The target is a bacterial protein containing a response regulatory domain. Its binding site is a mostly helical surface, where aromatic and aliphatic side chains lie among charged residues and neighbouring loops.

Target sequence: MTESLKDKKVLLVDDDSDILTSMQAAFEPTGAEIETANNGNKAVELAEKNQPDLVVLDMMLPGRSGFLVLEKIKARKPKNAKPFVIMITGNQGARHKMYAESLGVSEYLNKPVKMDKLISTAERLLAPAPTT

The starting design is a 71-residue minibinder: SKAELRRQLAELEAYYLKELNKIRAQYLKDAAEATSGESEDEADDKFEEGLGKVFFIMGAIEKYYDALINQ

The two are predicted to dock like this:
């Protein structure tokens, strides 16, 4: 029985409702407060309004790309400031990874997303500062 | 040689990474100067268009060099 992310706010961003439902279900046992967005504009709105601790961000969004969303939510923030961002990508292209690194992405995960990997990554990023 | 081809690719990638950073810098300026929803949308659209063009070029370059290296 784990509440590893109790009191943490997580924003899930993907235009695929099945993926959003799957991610939301995976986060449920962690105790995290979950919000979802299915487009880039809503994602920015919720990030500004609710100040999440973590954003899980699909790179390929309709209308507004994940890069624009990332720029808007990380702009003017120190590199280690919240929110931490896990970017989900369907492709291994070096060019996208190179650029995302400069924008302060915390972690990348390839599609198809393995939910146990997603959860363990979120737990690592949001863990309290280590005492050792 | 394959080593020279990899070096040329790295130089081109570094060049286009600098171009991406110029596009980002212009976006930050445009966004800071925006005074309406329309001017914000214009800044967003310009940023997306610029990124798309550079990523297309970089993708073509990567494909070209991959073919040469693996022939």
């Amino acid at each position: 029985m784990t509440e590893s992310l109790k009191d943490k706010k997580v924003l899930l961003v993907d235009d695929d409702s099945d993926i959003l439902t799957s991610m939301q279900a995976a986060f449920e046992p962690t105790g995290a407060e979950i919000e979802t967005a299915n487009n880039g504009n809503k994602a920015v709105e919720l990030a500004e309004k609710n100040q999440p601790d973590l954003v899980v961000l699909d790179m390929m969004l309709p209308g507004r790309s994940g890069f624009l969303v990332l720029e808007k939510i990380k702009a003017r923030k120190p590199k280690n400031a919240k929110p931490f961002v896990i970017m989900i990508t369907g492709n291994q292209g070096a060019r996208h990874k190179m650029y995302a690194e400069s924008l302060g992405v915390s972690e990348y995960l390839n599609k198809p997303v393995k939910m146990d990997k997603l959860i363990s990554t979120a737990e690592r990023l949001l863990a309290p500062a280590p005492t050792t | 040689s394959k080593a020279e081809l990899r070096r040329q690719l790295a130089e081109l990638e570094a060049y286009y990474l600098k171009e991406l950073n110029k596009i980002r810098a212009q976006y930050l300026k445009d966004a800071a100067e925006a005074t309406s929803g329309e001017s914000e949308d214009e800044a967003d659209d310009k940023f997306e268009e610029g990124l798309g063009k550079v990523f297309f070029i970089m993708g073509a370059i990567e494909k070209y060099y991959d073919a040469l290296i693996n022939q």

All structures, and the effects of every replacement, are inferred by computation rather than measured.

Two binder helices face the site, meeting target residues from R64 to K72 and from R95 to L103. Each round makes one replacement in the template, meaning the best design so far, and only an improvement is carried forward.

## Round 1: position 20

Replacing L to D at position 20 in the binder's first helix weakens predicted binding. L20 rests against the ring of target Y99, whereas the aspartate variant cannot be placed on the target with confidence. A short, charged side chain is probably a poor partner for this aromatic surface, since burying it means stripping away its water.

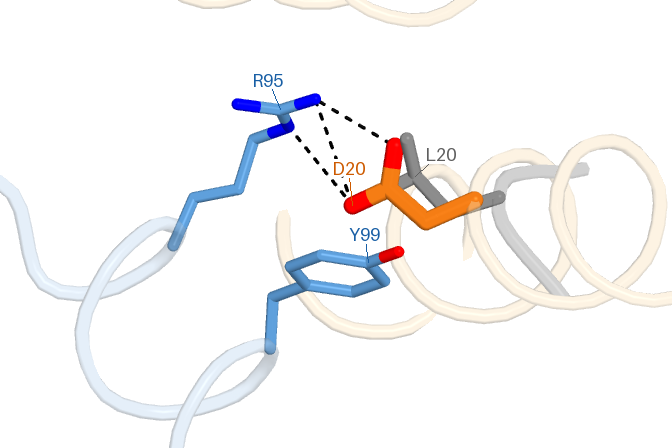
L to D at binder position 20, with the old side chain gray, the new one orange, and target R95 and Y99 blue. These views use one predicted model apiece and draw its polar contacts as dashes; a bond that most other predictions lack is treated as absent in the text.

## Round 2: position 45

The mutant with D to E at position 45 looks like a wash in the prediction. Neither acid keeps a steady hold on the target from this spot in the second helix. Elsewhere, binder E62 gains a hydrogen bond to the backbone of target R95, without evident benefit.

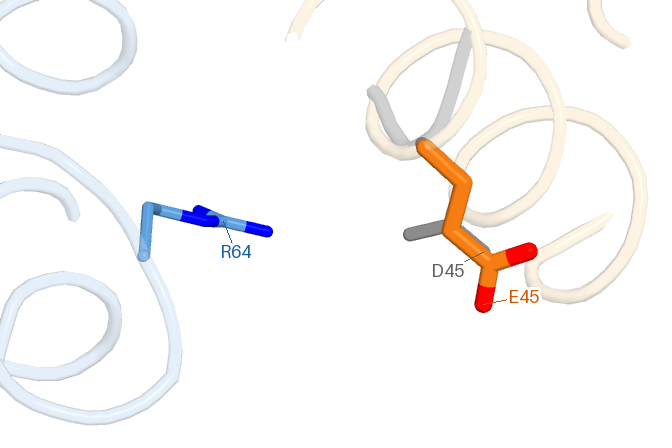
D to E at binder position 45, with target R64.

## Round 3: position 48

With E to H at position 48, the modelled interaction is undermined. In the second helix, E48 hydrogen-bonds to the side chain and backbone of target S65 and lies against target L68. Histidine leaves the binder's placement uncertain, plausibly because its ring cannot reproduce the reach and geometry of a carboxylate at this loop.

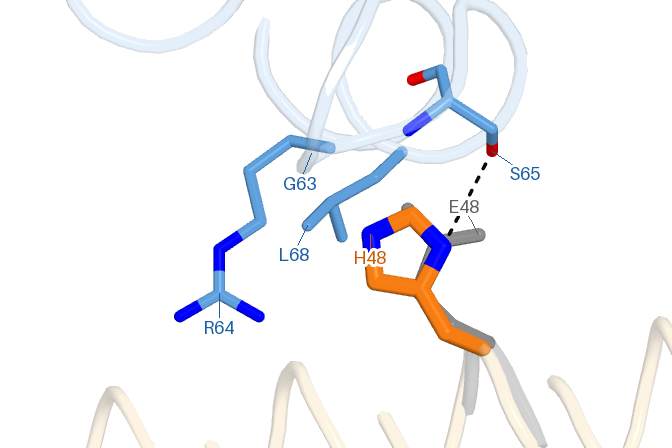
E to H at binder position 48, with target G63, R64, S65 and L68.

## Round 4: position 55

Should F to R at position 55 be adopted, the target is expected to be held more weakly. F55, in the second helix, nestles among target F67, R95, H96 and Y99, and its backbone hydrogen-bonds to R95. No reliable complex emerges with arginine, which likely fits this largely aromatic pocket badly and brings positive charge close to R95.

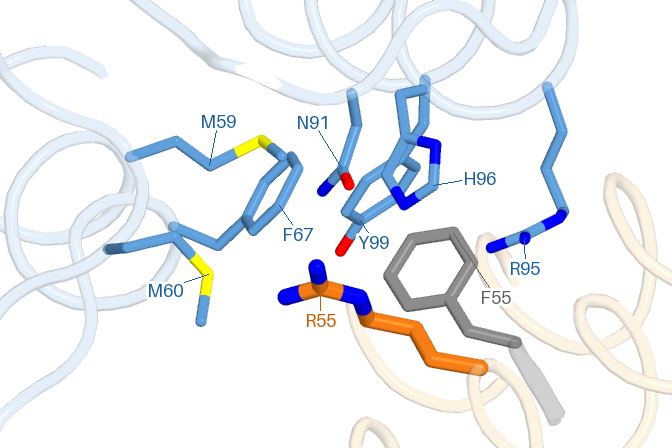
F to R at binder position 55, with target M59, M60, F67, N91, R95, H96 and Y99.

## Round 5: position 13

A charge reversal, E to R at position 13, leaves predicted binding about as it is. E13 only grazes target M98 from the first helix, while the longer arginine settles against it. Closer contact alone is apparently not enough, and the starting design remains the template.

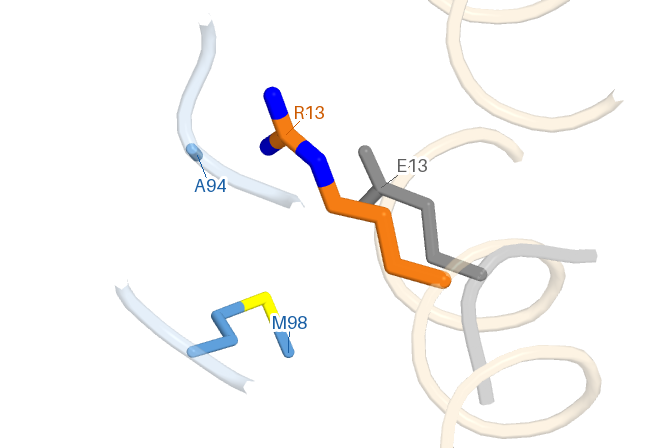
E to R at binder position 13, with target A94 and M98.

## Round 6: position 62

The mutant with E to P at position 62 looks like a step backward in the prediction. E62 lies along target R95 and forms a salt bridge with it, but the proline variant has no dependable placement. Proline removes the charge and, lacking a backbone amide hydrogen, may also disturb the second helix.

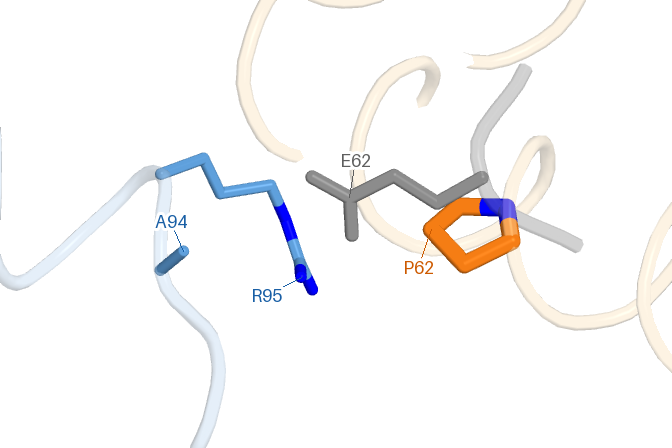
E to P at binder position 62, with target A94 and R95.

## Round 7: position 13

Due to E to Q at position 13, the modelled interaction is reinforced. Glutamine packs against target M98, which glutamate only brushes, and binder E62 gains a hydrogen bond to the backbone of target R95. Each feature has appeared before without benefit, so the explanation is incomplete, though a neutral amide may suit methionine better than either charge. The Q13 variant becomes the template.

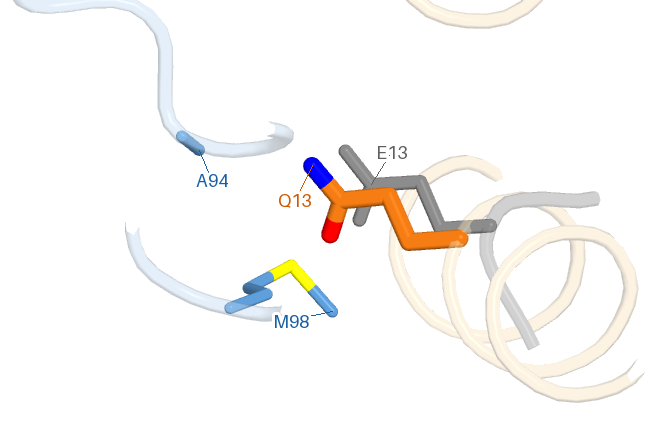
E to Q at binder position 13, with target A94 and M98.

## Round 8: position 44

Should D to W at position 44 be adopted, the target is predicted to be held far more weakly. In the template's second helix, D44 touches target L68 and forms a salt bridge with target K72. Tryptophan gives no trustworthy arrangement of the two proteins. Both the lost charge pair and the added bulk could contribute.

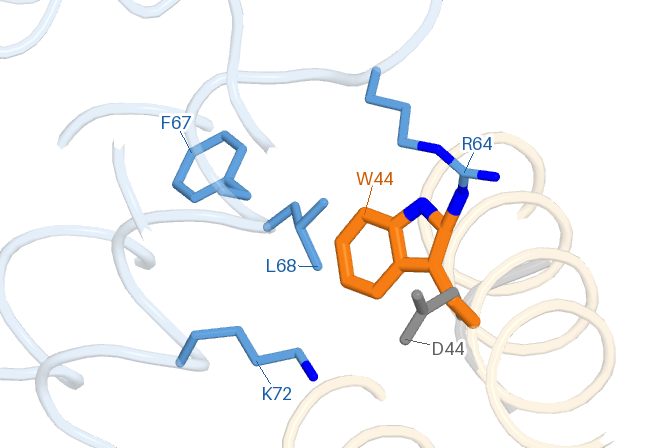
D to W at binder position 44, with target R64, F67, L68 and K72.

## Round 9: position 59

Adding a ring, G to Y at position 59, leaves predicted binding essentially unchanged. Glycine in the second helix scarcely reaches target R95, while tyrosine leans on it. There seems to be room here but little to gain, perhaps because binder F55, M58 and E62 already surround that arginine. The template keeps G59.

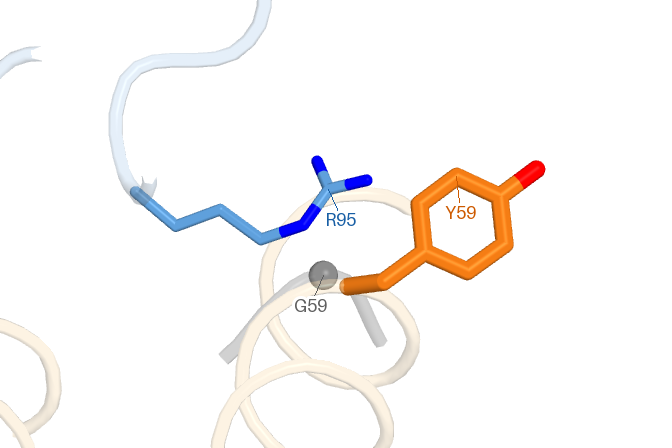
G to Y at binder position 59, with target R95.

## Round 10: position 62

The mutant with E to G at position 62 looks like a large step backward in the prediction. E62 now engages target R95 through packing, a salt bridge and a hydrogen bond to its backbone. With glycine, the binding arrangement becomes uncertain. Losing the side chain is the likely cause, and added flexibility may also loosen the helix.

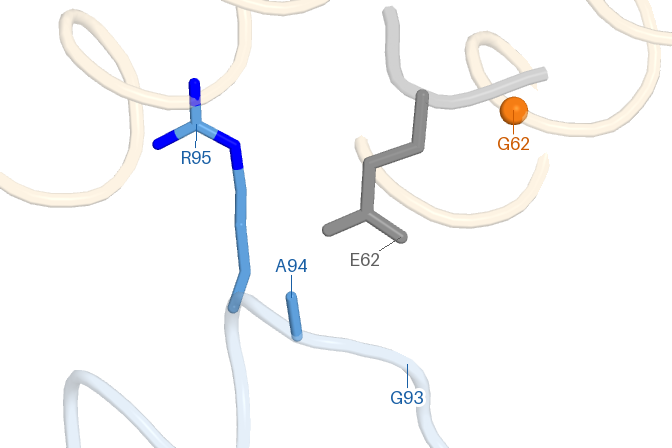
E to G at binder position 62, with target G93, A94 and R95.

## Round 11: position 51

With L to W at position 51, the modelled interaction is severely undermined. L51 fits against target F67 and Y99 from the second helix, and the tryptophan variant finds no convincing fit. Both residues are hydrophobic, so size and shape are the probable trouble: the indole may simply be too large for this space.

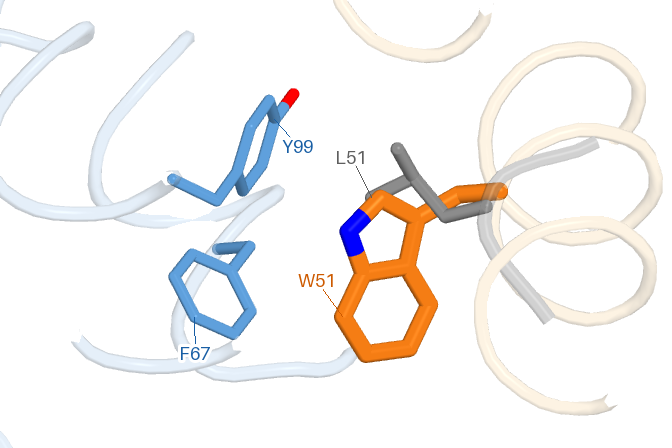
L to W at binder position 51, with target F67 and Y99.

## Round 12: position 45

Should D to E at position 45 be adopted in the current template, the target is expected to be held about equally tightly. Here D45 has a salt bridge with target R64, which the longer glutamate does not maintain. That bridge therefore appears to contribute little, as is common for exposed charge pairs. D45 stays.

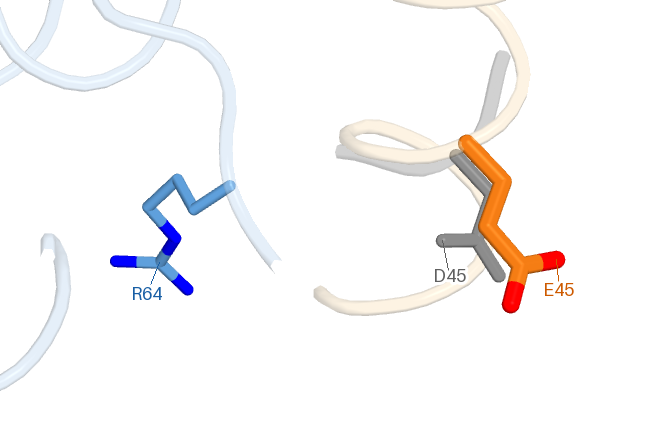
D to E at binder position 45, with target R64.

## Round 13: position 47

Adding a hydroxyl, F to Y at position 47, strengthens predicted binding. The ring, on the second helix, keeps its packing against target L68 and E71, and the residue now hydrogen-bonds to target Y99. The gain plausibly comes from adding a polar link while preserving the existing fit. Y47 joins Q13 in the template.

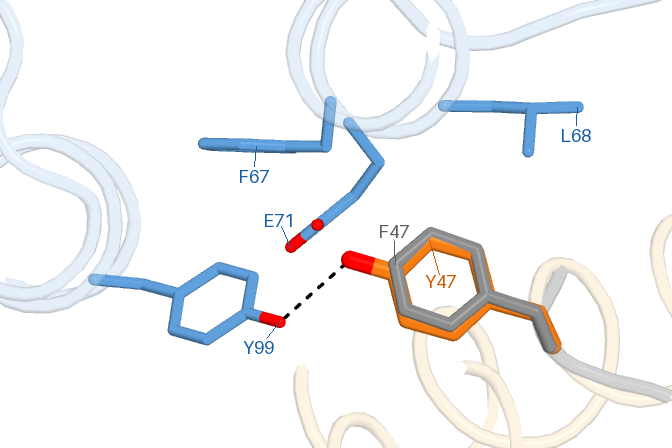
F to Y at binder position 47, with target F67, L68, E71 and Y99.

## Round 14: position 62

The mutant with E to Y at position 62 looks like a setback in the prediction. Glutamate's salt bridge, hydrogen bond and packing with target R95 disappear, and tyrosine makes no lasting contact in return. Binder Y47 also loses touch with target E71. Aromatic rings can stack on arginine, but that does not appear to happen here.

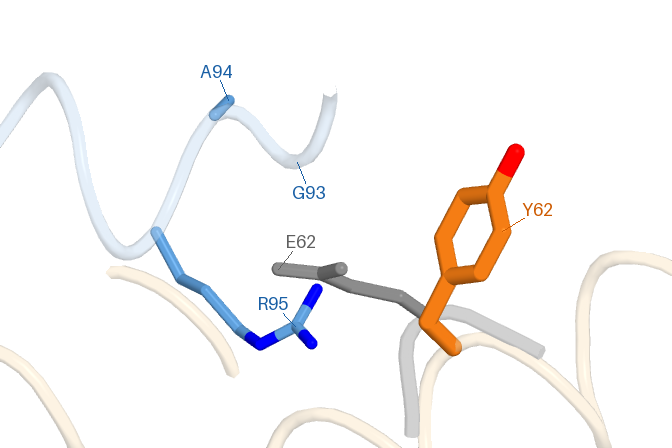
E to Y at binder position 62, with target G93, A94 and R95.

## Round 15: position 62

Due to E to L at position 62, the modelled interaction is weakened. Leucine only skims target R95 and cannot supply glutamate's salt bridge or hydrogen bond. Because leucine sits comfortably in helices, this result points toward the missing carboxylate as the cause.

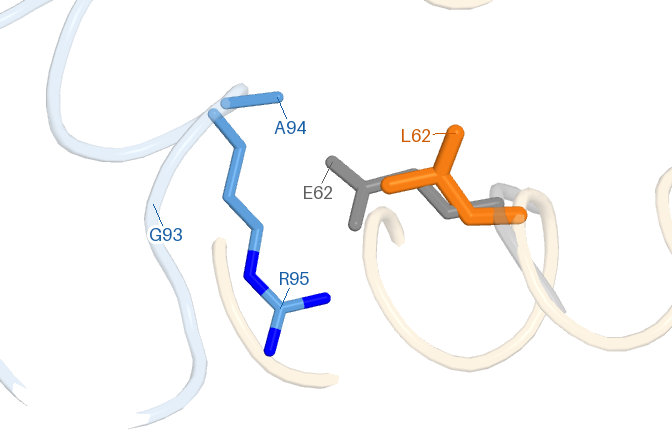
E to L at binder position 62, with target G93, A94 and R95.

## Round 16: position 23

Should I to V at position 23 be adopted, the target is predicted to be held more tightly. Neither residue makes steady contact from this spot in the first helix. Elsewhere, binder D41 gains a salt bridge with target R64 and binder D44 packs against the same arginine, while binder Y47 loses contact with target E71. The smaller side chain may let the helices settle differently, though the contacts do not establish this. V23 is carried forward.

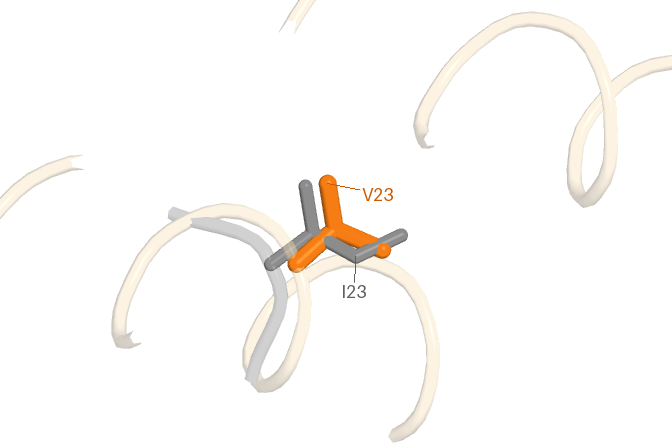
I to V at binder position 23, with no target residue near enough to be drawn.

## Round 17: position 27

Removing a ring, Y to L at position 27, leaves predicted binding much as it is. From the first helix, Y27 covers target L68 and E71, whereas leucine reaches only E71. Binder L28 picks up target R76, and binder D44 stops packing against target R64. These changes may roughly cancel, and the template keeps Y27.

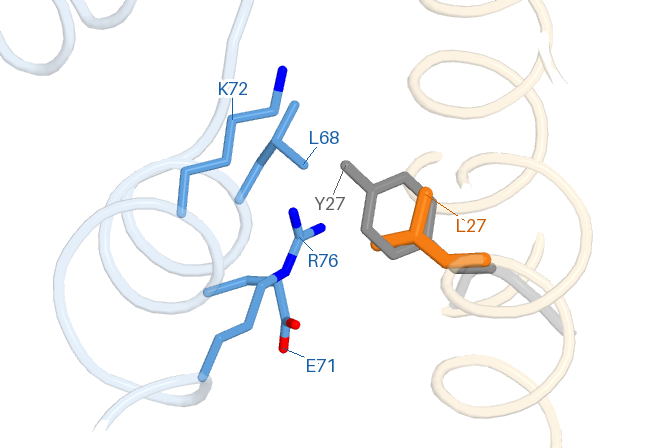
Y to L at binder position 27, with target L68, E71, K72 and R76.

## Round 18: position 62

The mutant with E to K at position 62 looks like a major step backward in the prediction. In this template, E62 packs against target G93 and R95, hydrogen-bonds to the backbones of A94 and R95, and pairs with the charge of R95. Lysine keeps none of this and probably repels the arginine. Farther away, target R64 loses its salt bridge with binder D41 and its packing with binder D44.

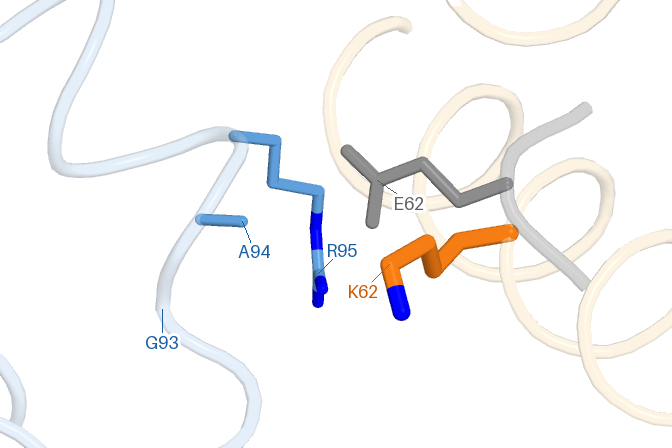
E to K at binder position 62, with target G93, A94 and R95.

## What the predictions favor

The best design carries E to Q at position 13, I to V at position 23 and F to Y at position 47. Its modelled interface is a confident one, and it ranks far above the start.

Final sequence: SKAELRRQLAELQAYYLKELNKVRAQYLKDAAEATSGESEDEADDKYEEGLGKVFFIMGAIEKYYDALINQ

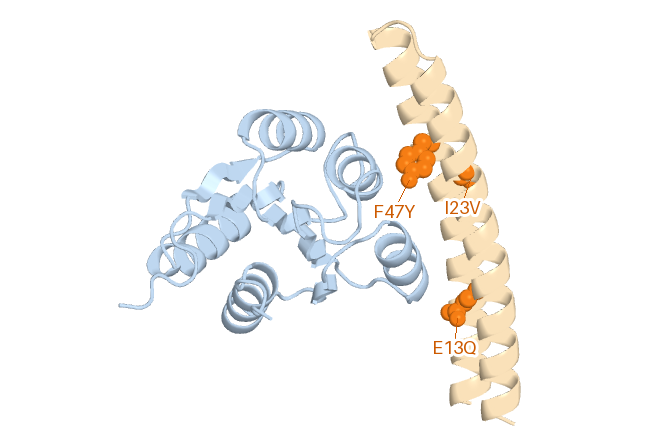
The whole final complex, with the target pale blue, the binder pale orange, and side chains that differ from the start as orange spheres.

The predictions favor a well-fitted hydrophobic centre, with binder L20 against target Y99, and binder L51 and F55 against both F67 and Y99. Beside it, they prefer tyrosine at binder position 47, hydrogen-bonding to target Y99, and neutral glutamine at 13, against target M98. Valine at binder position 23 seems to help indirectly.

Around this centre, they favor acidic binder side chains: D44 for target K72, E48 for target S65, and E62 for target R95 and the adjoining backbone. Every alternative tried at 62 fares worse, with large losses for glycine and lysine. Other choices to avoid in the binder are aspartate at 20, arginine at 55, histidine at 48, and bulky tryptophan at 44 or 51. Positions 27, 45 and 59 tolerate the replacements tried but gain nothing from them.